Mutating a nanobody against a coelacanth pyrin domain protein

A tyrosine on a helix, with two aspartates a little earlier in the chain and a loop nearby, marked the binding site on pyrin domain-containing protein 1-like from Latimeria chalumnae. The binder was a nanobody (VHH). All structures and outcomes described here were computed, and none was measured in an assay.

Target sequence: MDKPIKHILYNILSELTGSEPKTFKWMLQDLKVKDGYRNILKGELEEADKCDLTDLLISYYPGGYAAEVMKNVLDVINKKDLAAKLNEEVQRGVNTSSTAT

Starting nanobody: DVQLQESGGGLVQAGGSLRLSCAASGSIFSLNVLGWWRQAPGKEREFVARILSSGRIKLADSVKGRFTISIDSAENTLALQMNRLKPEDTAVYYCFAVAGLHYWGQGTQVTVSS

Here is the predicted structure of the unmutated complex.
Amino acid sequence: MDKPIKHILYNILSELTGSEPKTFKWMLQDLKVKDGYRNILKGELEEADKCDLTDLLISYYPGGYAAEVMKNVLDVINKKDLAAKLNEEVQRGVNTSSTAT
Amino acid sequence: DVQLQESGGGLVQAGGSLRLSCAASGSIFSLNVLGWWRQAPGKEREFVARILSSGRIKLADSVKGRFTISIDSAENTLALQMNRLKPEDTAVYYCFAVAGLHYWGQGTQVTVSS
């Protein structure tokens, strides 16, 4: 069985360096999300470490949506190599879990 | 829609304790994030504590060691135990939940006198 989505998201976040984690959080606050959802509140993102951020993404955006949200932020902050890596890892998990949502 | 209602606020002396409760209209376990925020006069609403559906808890640094967040599954309520209260804790406390959308209670006043 491939890595759980939580570990995939955490590992991608761990590849952000320098000011990139702060930029990621800043963009996540204002990212357009699909109808029925709302952005993570700024107060929760302040001082959030990578574990916190992973947990927040999954909690705010369940059902596989967290990965799409992360990909969209990575695209906006010019980390397209990480966005591609994320997409590849998620597709591997979907292929091994045929009923996953 | 989720309706949230806080109770347990009031006036207390510095060093005292209060326990806030938040009742949810549906099952509290259908909510992905449950938490408490507060707003003092003239300030922005600020994070206090939250618990995720996974059970993972986070408290703001200003309340660590003094406040405890918990879920009472039998009563279908979220609780905030506030100990060693300080005048700086004076605020309206809001219950907060996420299930896609944000849901807020109406707030309960906590006043800590010196």
């Amino acid at each position: 069985m491939d890595k759980p989505i939580k570990h995939i998201l955490y590992n991608i976040l761990s590849e952000l360096t320098g000011s990139e984690p702060k930029t990621f959080k800043w963009m996540l606050q204002d990212l357009k999300v699909k109808d029925g959802y709302r952005n993570i509140l700024k107060g929760e993102l302040e001082e959030a470490d990578k574990c916190d951020l992973t947990d927040l993404l999954i909690s705010y955006y369940p059902g596989g949506y967290a990965a799409e949200v992360m990909k969209n932020v990575l695209d906006v902050i010019n980390k397209k190599d990480l966005a591609a890596k994320l997409n590849e890892e998620v597709q591997r998990g979907v292929n091994t879990s045929s009923t996953a949502t | 829609d989720v309706q949230l209602q806080e109770s347990g606020g009031g006036l207390v002396q510095a060093g005292g304790s209060l326990r806030l409760s938040c009742a949810a209209s549906g099952s509290i376990f259908s909510l992905n994030v449950l938490g408490w925020w507060r707003q003092a006069p003239g300030k922005e609403r600020e994070f206090v504590a939250r618990i995720l559906s996974s059970g993972r808890i986070k408290l703001a640094d200003s309340v660590k060691g003094r406040f405890t967040i918990s879920i009472d599954s039998a009563e279908n309520t979220l609780a905030l135990q506030m100990n060693r209260l300080k005048p700086e804790d004076t605020a309206v406390y809001y219950c907060f939940a996420v299930a896609g959308l944000h849901y807020w209670g109406q707030g309960t006043q906590v006043t800590v006198s010196s």

Residues are numbered sequentially along each chain, not by an antibody scheme. At the start, the nanobody's CDR1 lay against target S59 and that tyrosine, Y60, while CDR2 faced target D52 and D55. CDR3 reached Y60 and the loop from G36 to L41, and framework residues met target L41, G43 and E44. Every mutation below was made in the nanobody, on the best design so far, called the working design.

1. L101R replaced a CDR3 leucine that rested against target G36 and R38. Predicted affinity for the target fell sharply relative to the starting design, and the leucine stayed. The variant could not be placed reliably on the target, so there were no contacts to explain the loss. Arginine would have brought a positive charge near R38, but this result alone did not establish that as the cause.

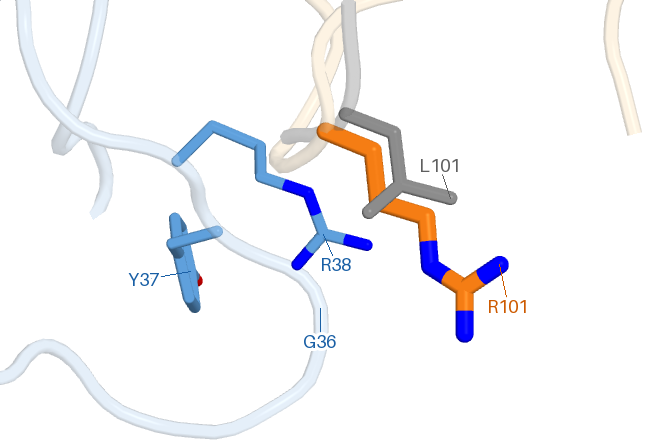
L101R beside target G36, Y37 and R38, with the old side chain in gray, the new one in orange and target residues in blue. Throughout, dashed lines are the polar contacts of just the one model drawn; a bond that most other predictions lack is treated as absent in the text.

2. F96T changed a CDR3 phenylalanine that lay against target L41. This variant was predicted to be a much weaker binder than the working design and was dropped. Its position on the target was uncertain. Threonine is short and partly polar, and probably could not cover the leucine as the ring had.

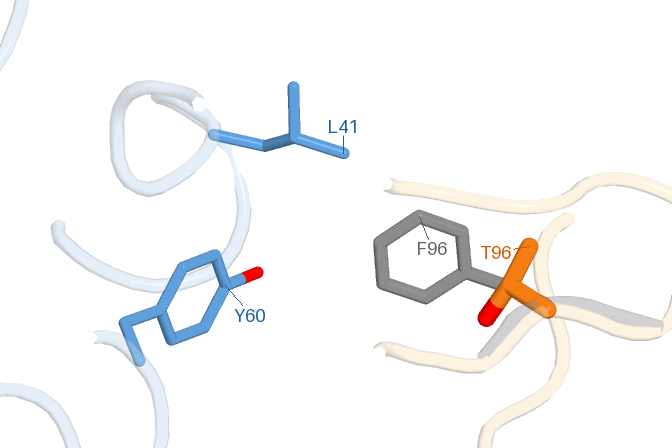
F96T near target L41 and Y60, with the variant laid onto the earlier design's pose.

3. V98F altered a CDR3 valine in contact with target Y60. The variant showed better predicted binding and became the working design. F98 touched both Y60 and R38, suggesting that a ring could span a space too wide for valine. Elsewhere, binder R50 gained a salt bridge to target D52, L52 met D52, and F47 moved its contact from target E44 to E47. Binder N32 lost its hydrogen bond to the S59 backbone, and V33 eased away from Y60.

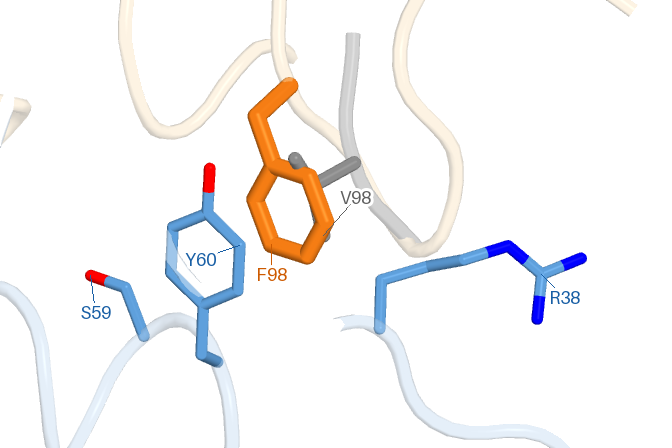
V98F with target R38, S59 and Y60.

4. V33I lengthened a CDR1 valine that now only grazed target E44, L56 and Y60. The mutation was predicted to favor complex formation and was kept. I33 settled against Y60, while binder K58 formed a salt bridge with D52 and L101 made contact with R38. The extra carbon plausibly closed a small gap beside the tyrosine without adding much bulk.

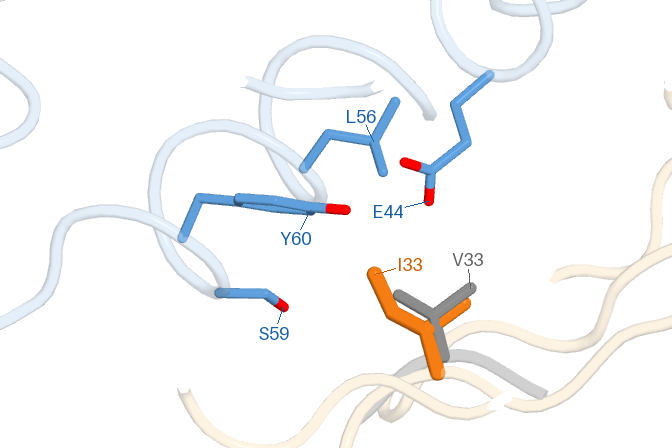
V33I among target E44, L56, S59 and Y60.

5. L31F/S54N/L101R changed three residues at once. In CDR1, L31 had no consistent target contact; in CDR2, S54 hydrogen-bonded to D55; and in CDR3, L101 leaned on R38. Predicted affinity increased over the working design, and all three mutations were carried forward. F31 still made no consistent contact, N54 only brushed D55, and R101 sat near the like-charged R38, none of which explained the gain. Elsewhere, binder R56 gained a salt bridge to D55, and K58 hydrogen-bonded to the E47 backbone and pressed against D52, although F47, R50 and L52 lost some packing. No single mutation could be credited. L101R had been very costly alone in the starting design, so its effect apparently depended on the surrounding sequence.

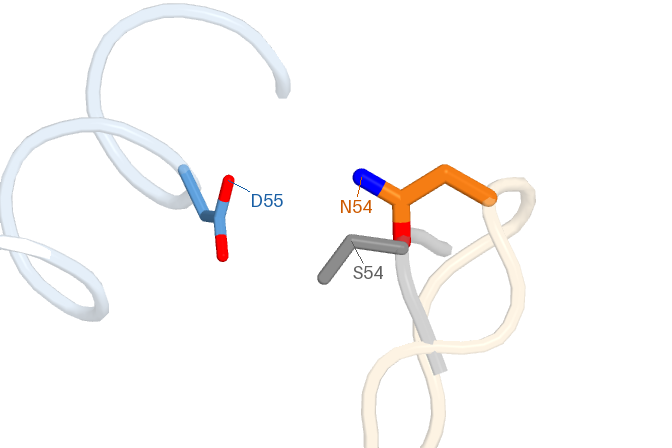
S54N, one of this variant's mutations, next to target D55.

6. I33R/L59F/F96Y replaced I33, which by now lay against target S59 and Y60, along with L59, a CDR2 residue that skimmed target E47, and F96, the partner of L41. The variant was computed to be a far weaker binder than the working design and was discarded. No dependable pose emerged. A long, charged arginine in a nonpolar contact or an added hydroxyl near L41 could each have been disruptive, but the combination did not separate the causes.

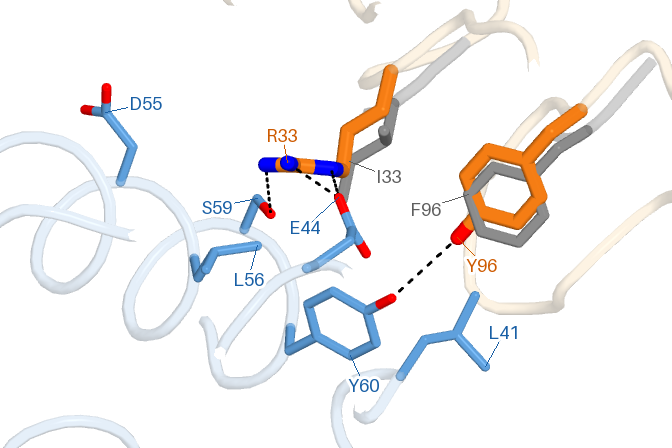
I33R and F96Y with target L41, E44, D55, L56, S59 and Y60.

7. F96W enlarged the ring that covered target L41. The variant showed poorer predicted binding, so phenylalanine stayed. W96 still touched L41 and also reached E44, but binder H102 lost a hydrogen bond to Y60. The larger ring may have displaced its neighbors. Taken with the threonine result, this suggested a space suited to phenylalanine's size.

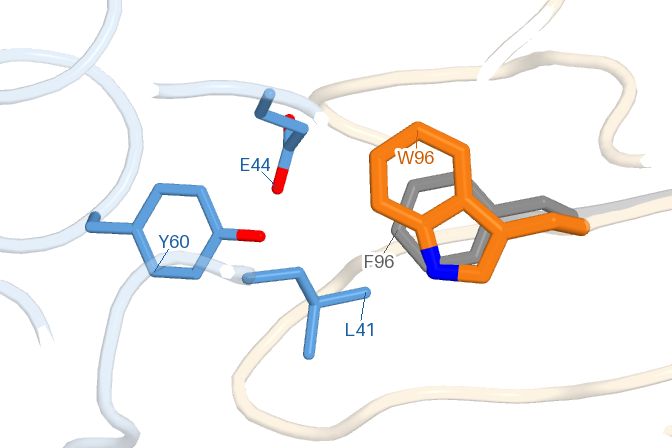
F96W with target L41, E44 and Y60.

8. I33F put an aromatic ring in place of the isoleucine lying against target S59 and Y60. The mutation was predicted to strongly disfavor complex formation and was not kept. F33 retained both contacts and added L56, so the contacts alone did not account for the loss. One possibility was that the rigid ring was too bulky for a gap that isoleucine filled comfortably. Touching more of the target did not guarantee a better fit.

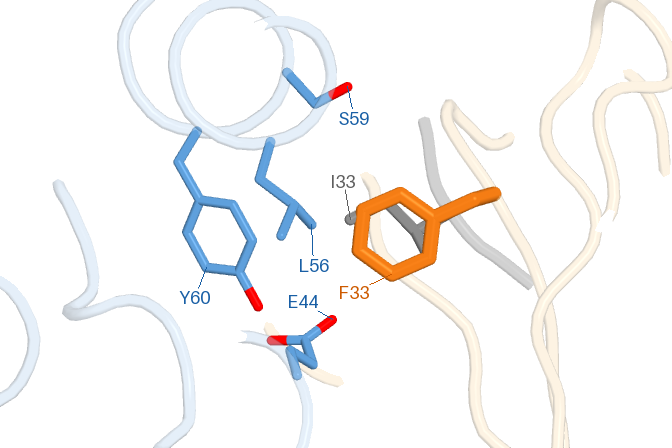
I33F among target E44, L56, S59 and Y60.

9. R56W exchanged a CDR2 arginine that formed a salt bridge with target D55. Predicted affinity decreased, and the working design kept its arginine. W56 made only glancing contact with K6 and D55, although binder R50 gained a contact with L56. A neutral indole could not replace the charge pairing, which was the likely reason for the loss.

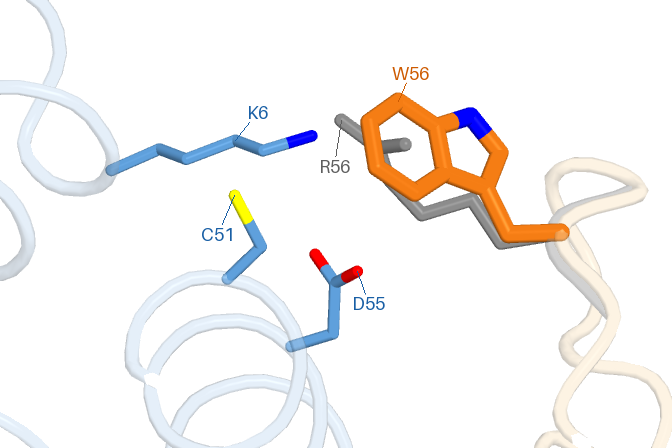
R56W near target K6, C51 and D55.

10. R101H replaced the CDR3 arginine that sat close to the positive charge of target R38. The variant was predicted to bind about as well as the working design, which therefore stayed as it was. H101 formed a hydrogen bond with R38. Trading a like-charge pair for a hydrogen bond looked helpful on paper, but perhaps both mattered little at a position where water could screen the charges.

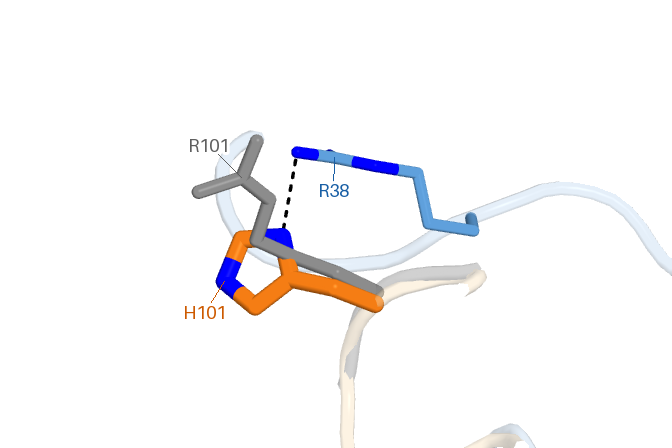
R101H beside target R38.

11. F98Y added a hydroxyl to the ring lying against target R38 and Y60. The variant showed better predicted binding and became the working design. Y98 kept both contacts and made hydrogen bonds to the backbone of both residues. Binder N32 regained its packing and backbone hydrogen bond with S59, and R56 lay more closely against D55. Tyrosine probably suited this spot because it preserved the ring's fit while supplying a polar group where the target's main chain offered partners.

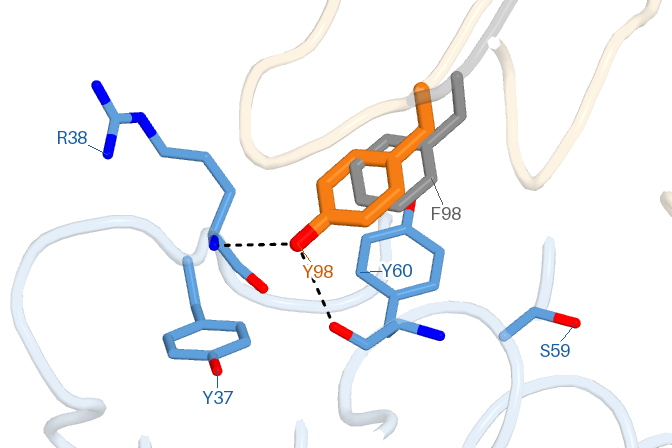
F98Y with target Y37, R38, S59 and Y60.

12. I33R/N54T/R101I altered I33, in contact with target S59 and Y60, together with N54, at the fringe of D55, and R101, near R38. The combination was predicted to strongly disfavor complex formation and was dropped. It gave no trustworthy pose from which to read contacts. Both variants containing I33R had fared very badly, which made that mutation a suspect, but it was never tested alone.

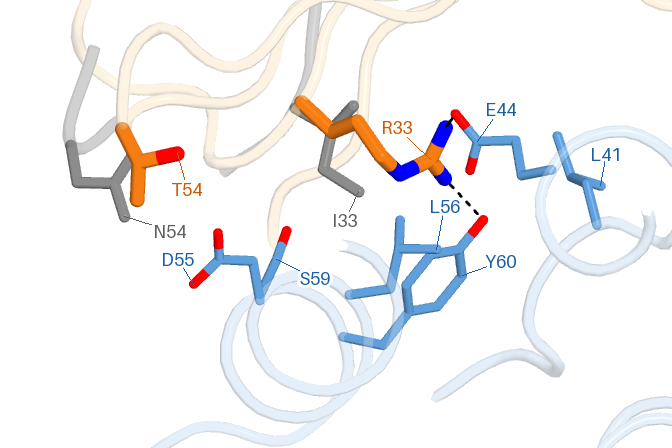
I33R and N54T with target L41, E44, D55, L56, S59 and Y60.

13. G100A added a methyl group to a CDR3 glycine that lightly touched target G36, Y37 and R38. Predicted affinity decreased, and glycine was retained. A100 made the same faint contacts, while binder Y98 lost its hydrogen bonds to the R38 and Y60 backbone. Glycine allows close approaches and backbone angles that other residues resist, so even a methyl may have shifted the loop that positioned Y98.

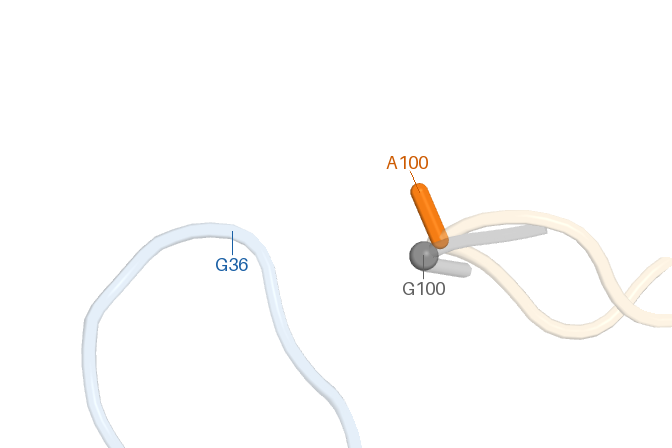
G100A next to target G36.

14. L59F changed the CDR2 leucine that skimmed target E47. In predicted binding, the variant was essentially no different from the working design, and it was not adopted. F59 was just as marginal a neighbor of E47, probably too far out for its size to matter. This also made L59F an unlikely cause of the loss in variant 6, although the background had since changed.

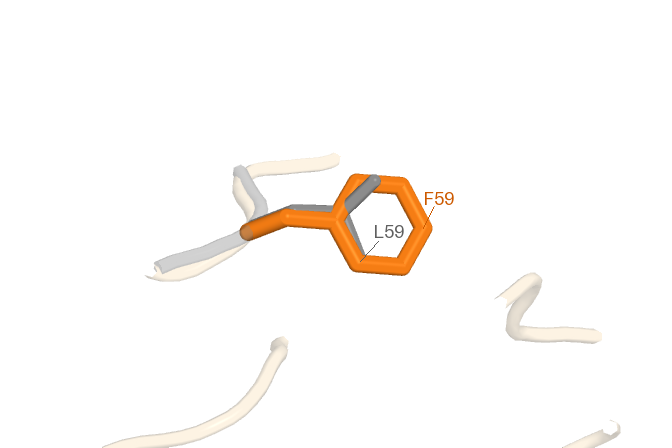
L59F, with no target residue close enough to be drawn.

15. G100V placed a branched side chain on the glycine at the edge of target G36, Y37 and R38. The variant showed poorer predicted binding and was set aside. V100 gained no firm contact, and Y98 again lost its hydrogen bonds to the target backbone. The same loss with both alanine and valine supported the idea that this position worked best without a side chain.

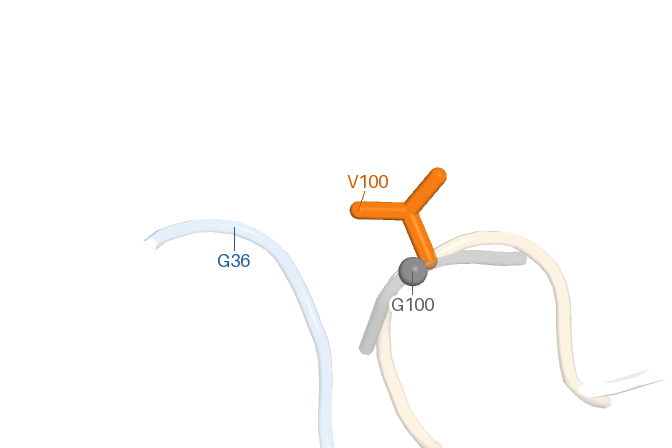
G100V next to target G36.

16. K58Q neutralized a CDR2 lysine that lay against target E47 and D52, hydrogen-bonding to the backbone of the first and forming a salt bridge with the second. The mutation was predicted to strongly disfavor complex formation, so lysine stayed. Q58 had no lasting target contact, and the nanobody's pose shifted. The R50 salt bridge to D52 was lost, as were the contacts of F47 with G43 and R56 with D55. The lysine's charge and reach had probably helped hold this whole side of the interface in place.

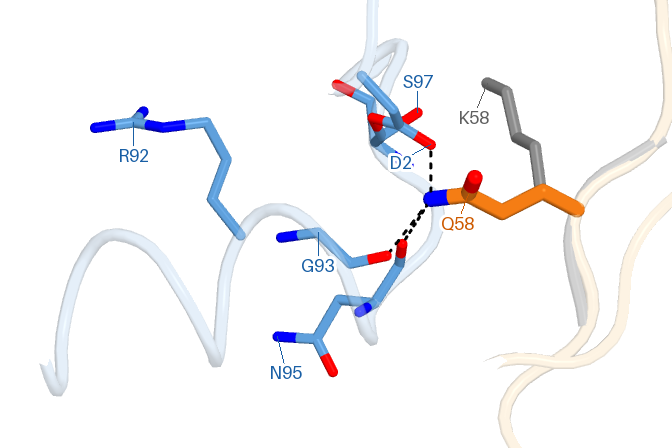
K58Q with the old binder laid onto the new pose, shown with target D2, R92, G93, N95 and S97.

The best design overall was variant 11, which differed from the start by L31F/V33I/S54N/V98Y/L101R. Its interface was modelled with confidence, and its predicted binding was far better than that of the starting nanobody.

Final nanobody: DVQLQESGGGLVQAGGSLRLSCAASGSIFSFNILGWWRQAPGKEREFVARILSNGRIKLADSVKGRFTISIDSAENTLALQMNRLKPEDTAVYYCFAYAGRHYWGQGTQVTVSS

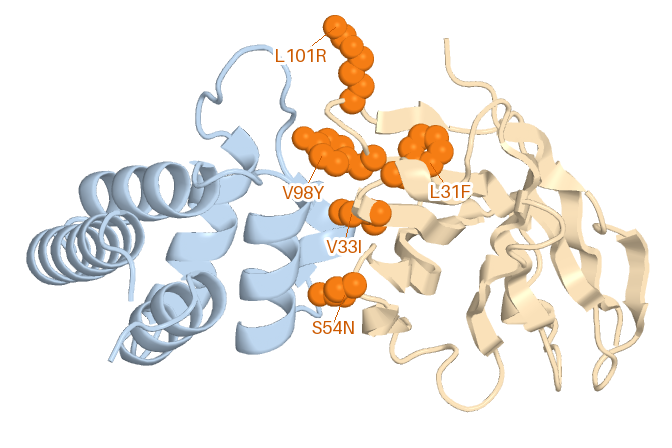
The whole final complex, with the target in pale blue, the binder in pale orange and side chains that differ from the start as orange spheres.

Around target Y60 and R38, the predictions favored a tyrosine at binder position 98, offering both packing and hydrogen bonds to the backbone, with glycine at 100 apparently keeping it in place. They favored a medium-sized aliphatic residue, isoleucine, at 33 and a phenylalanine at 96 against target L41. That leucine was also covered by binder W37, H102 and W104, which were never varied. Facing target D52 and D55, the predictions favored positive charge, above all K58 and also R56, with the untested R50 adding a salt bridge. Position 59 accepted leucine or phenylalanine, and 101 accepted arginine or histidine in the later background, while the separate contributions of 31 and 54 remained unknown. The changes to avoid, by these predictions, were removing the charge at 56 or 58, shrinking or enlarging the ring at 96, adding a side chain at 100, and placing phenylalanine, or possibly arginine, at 33.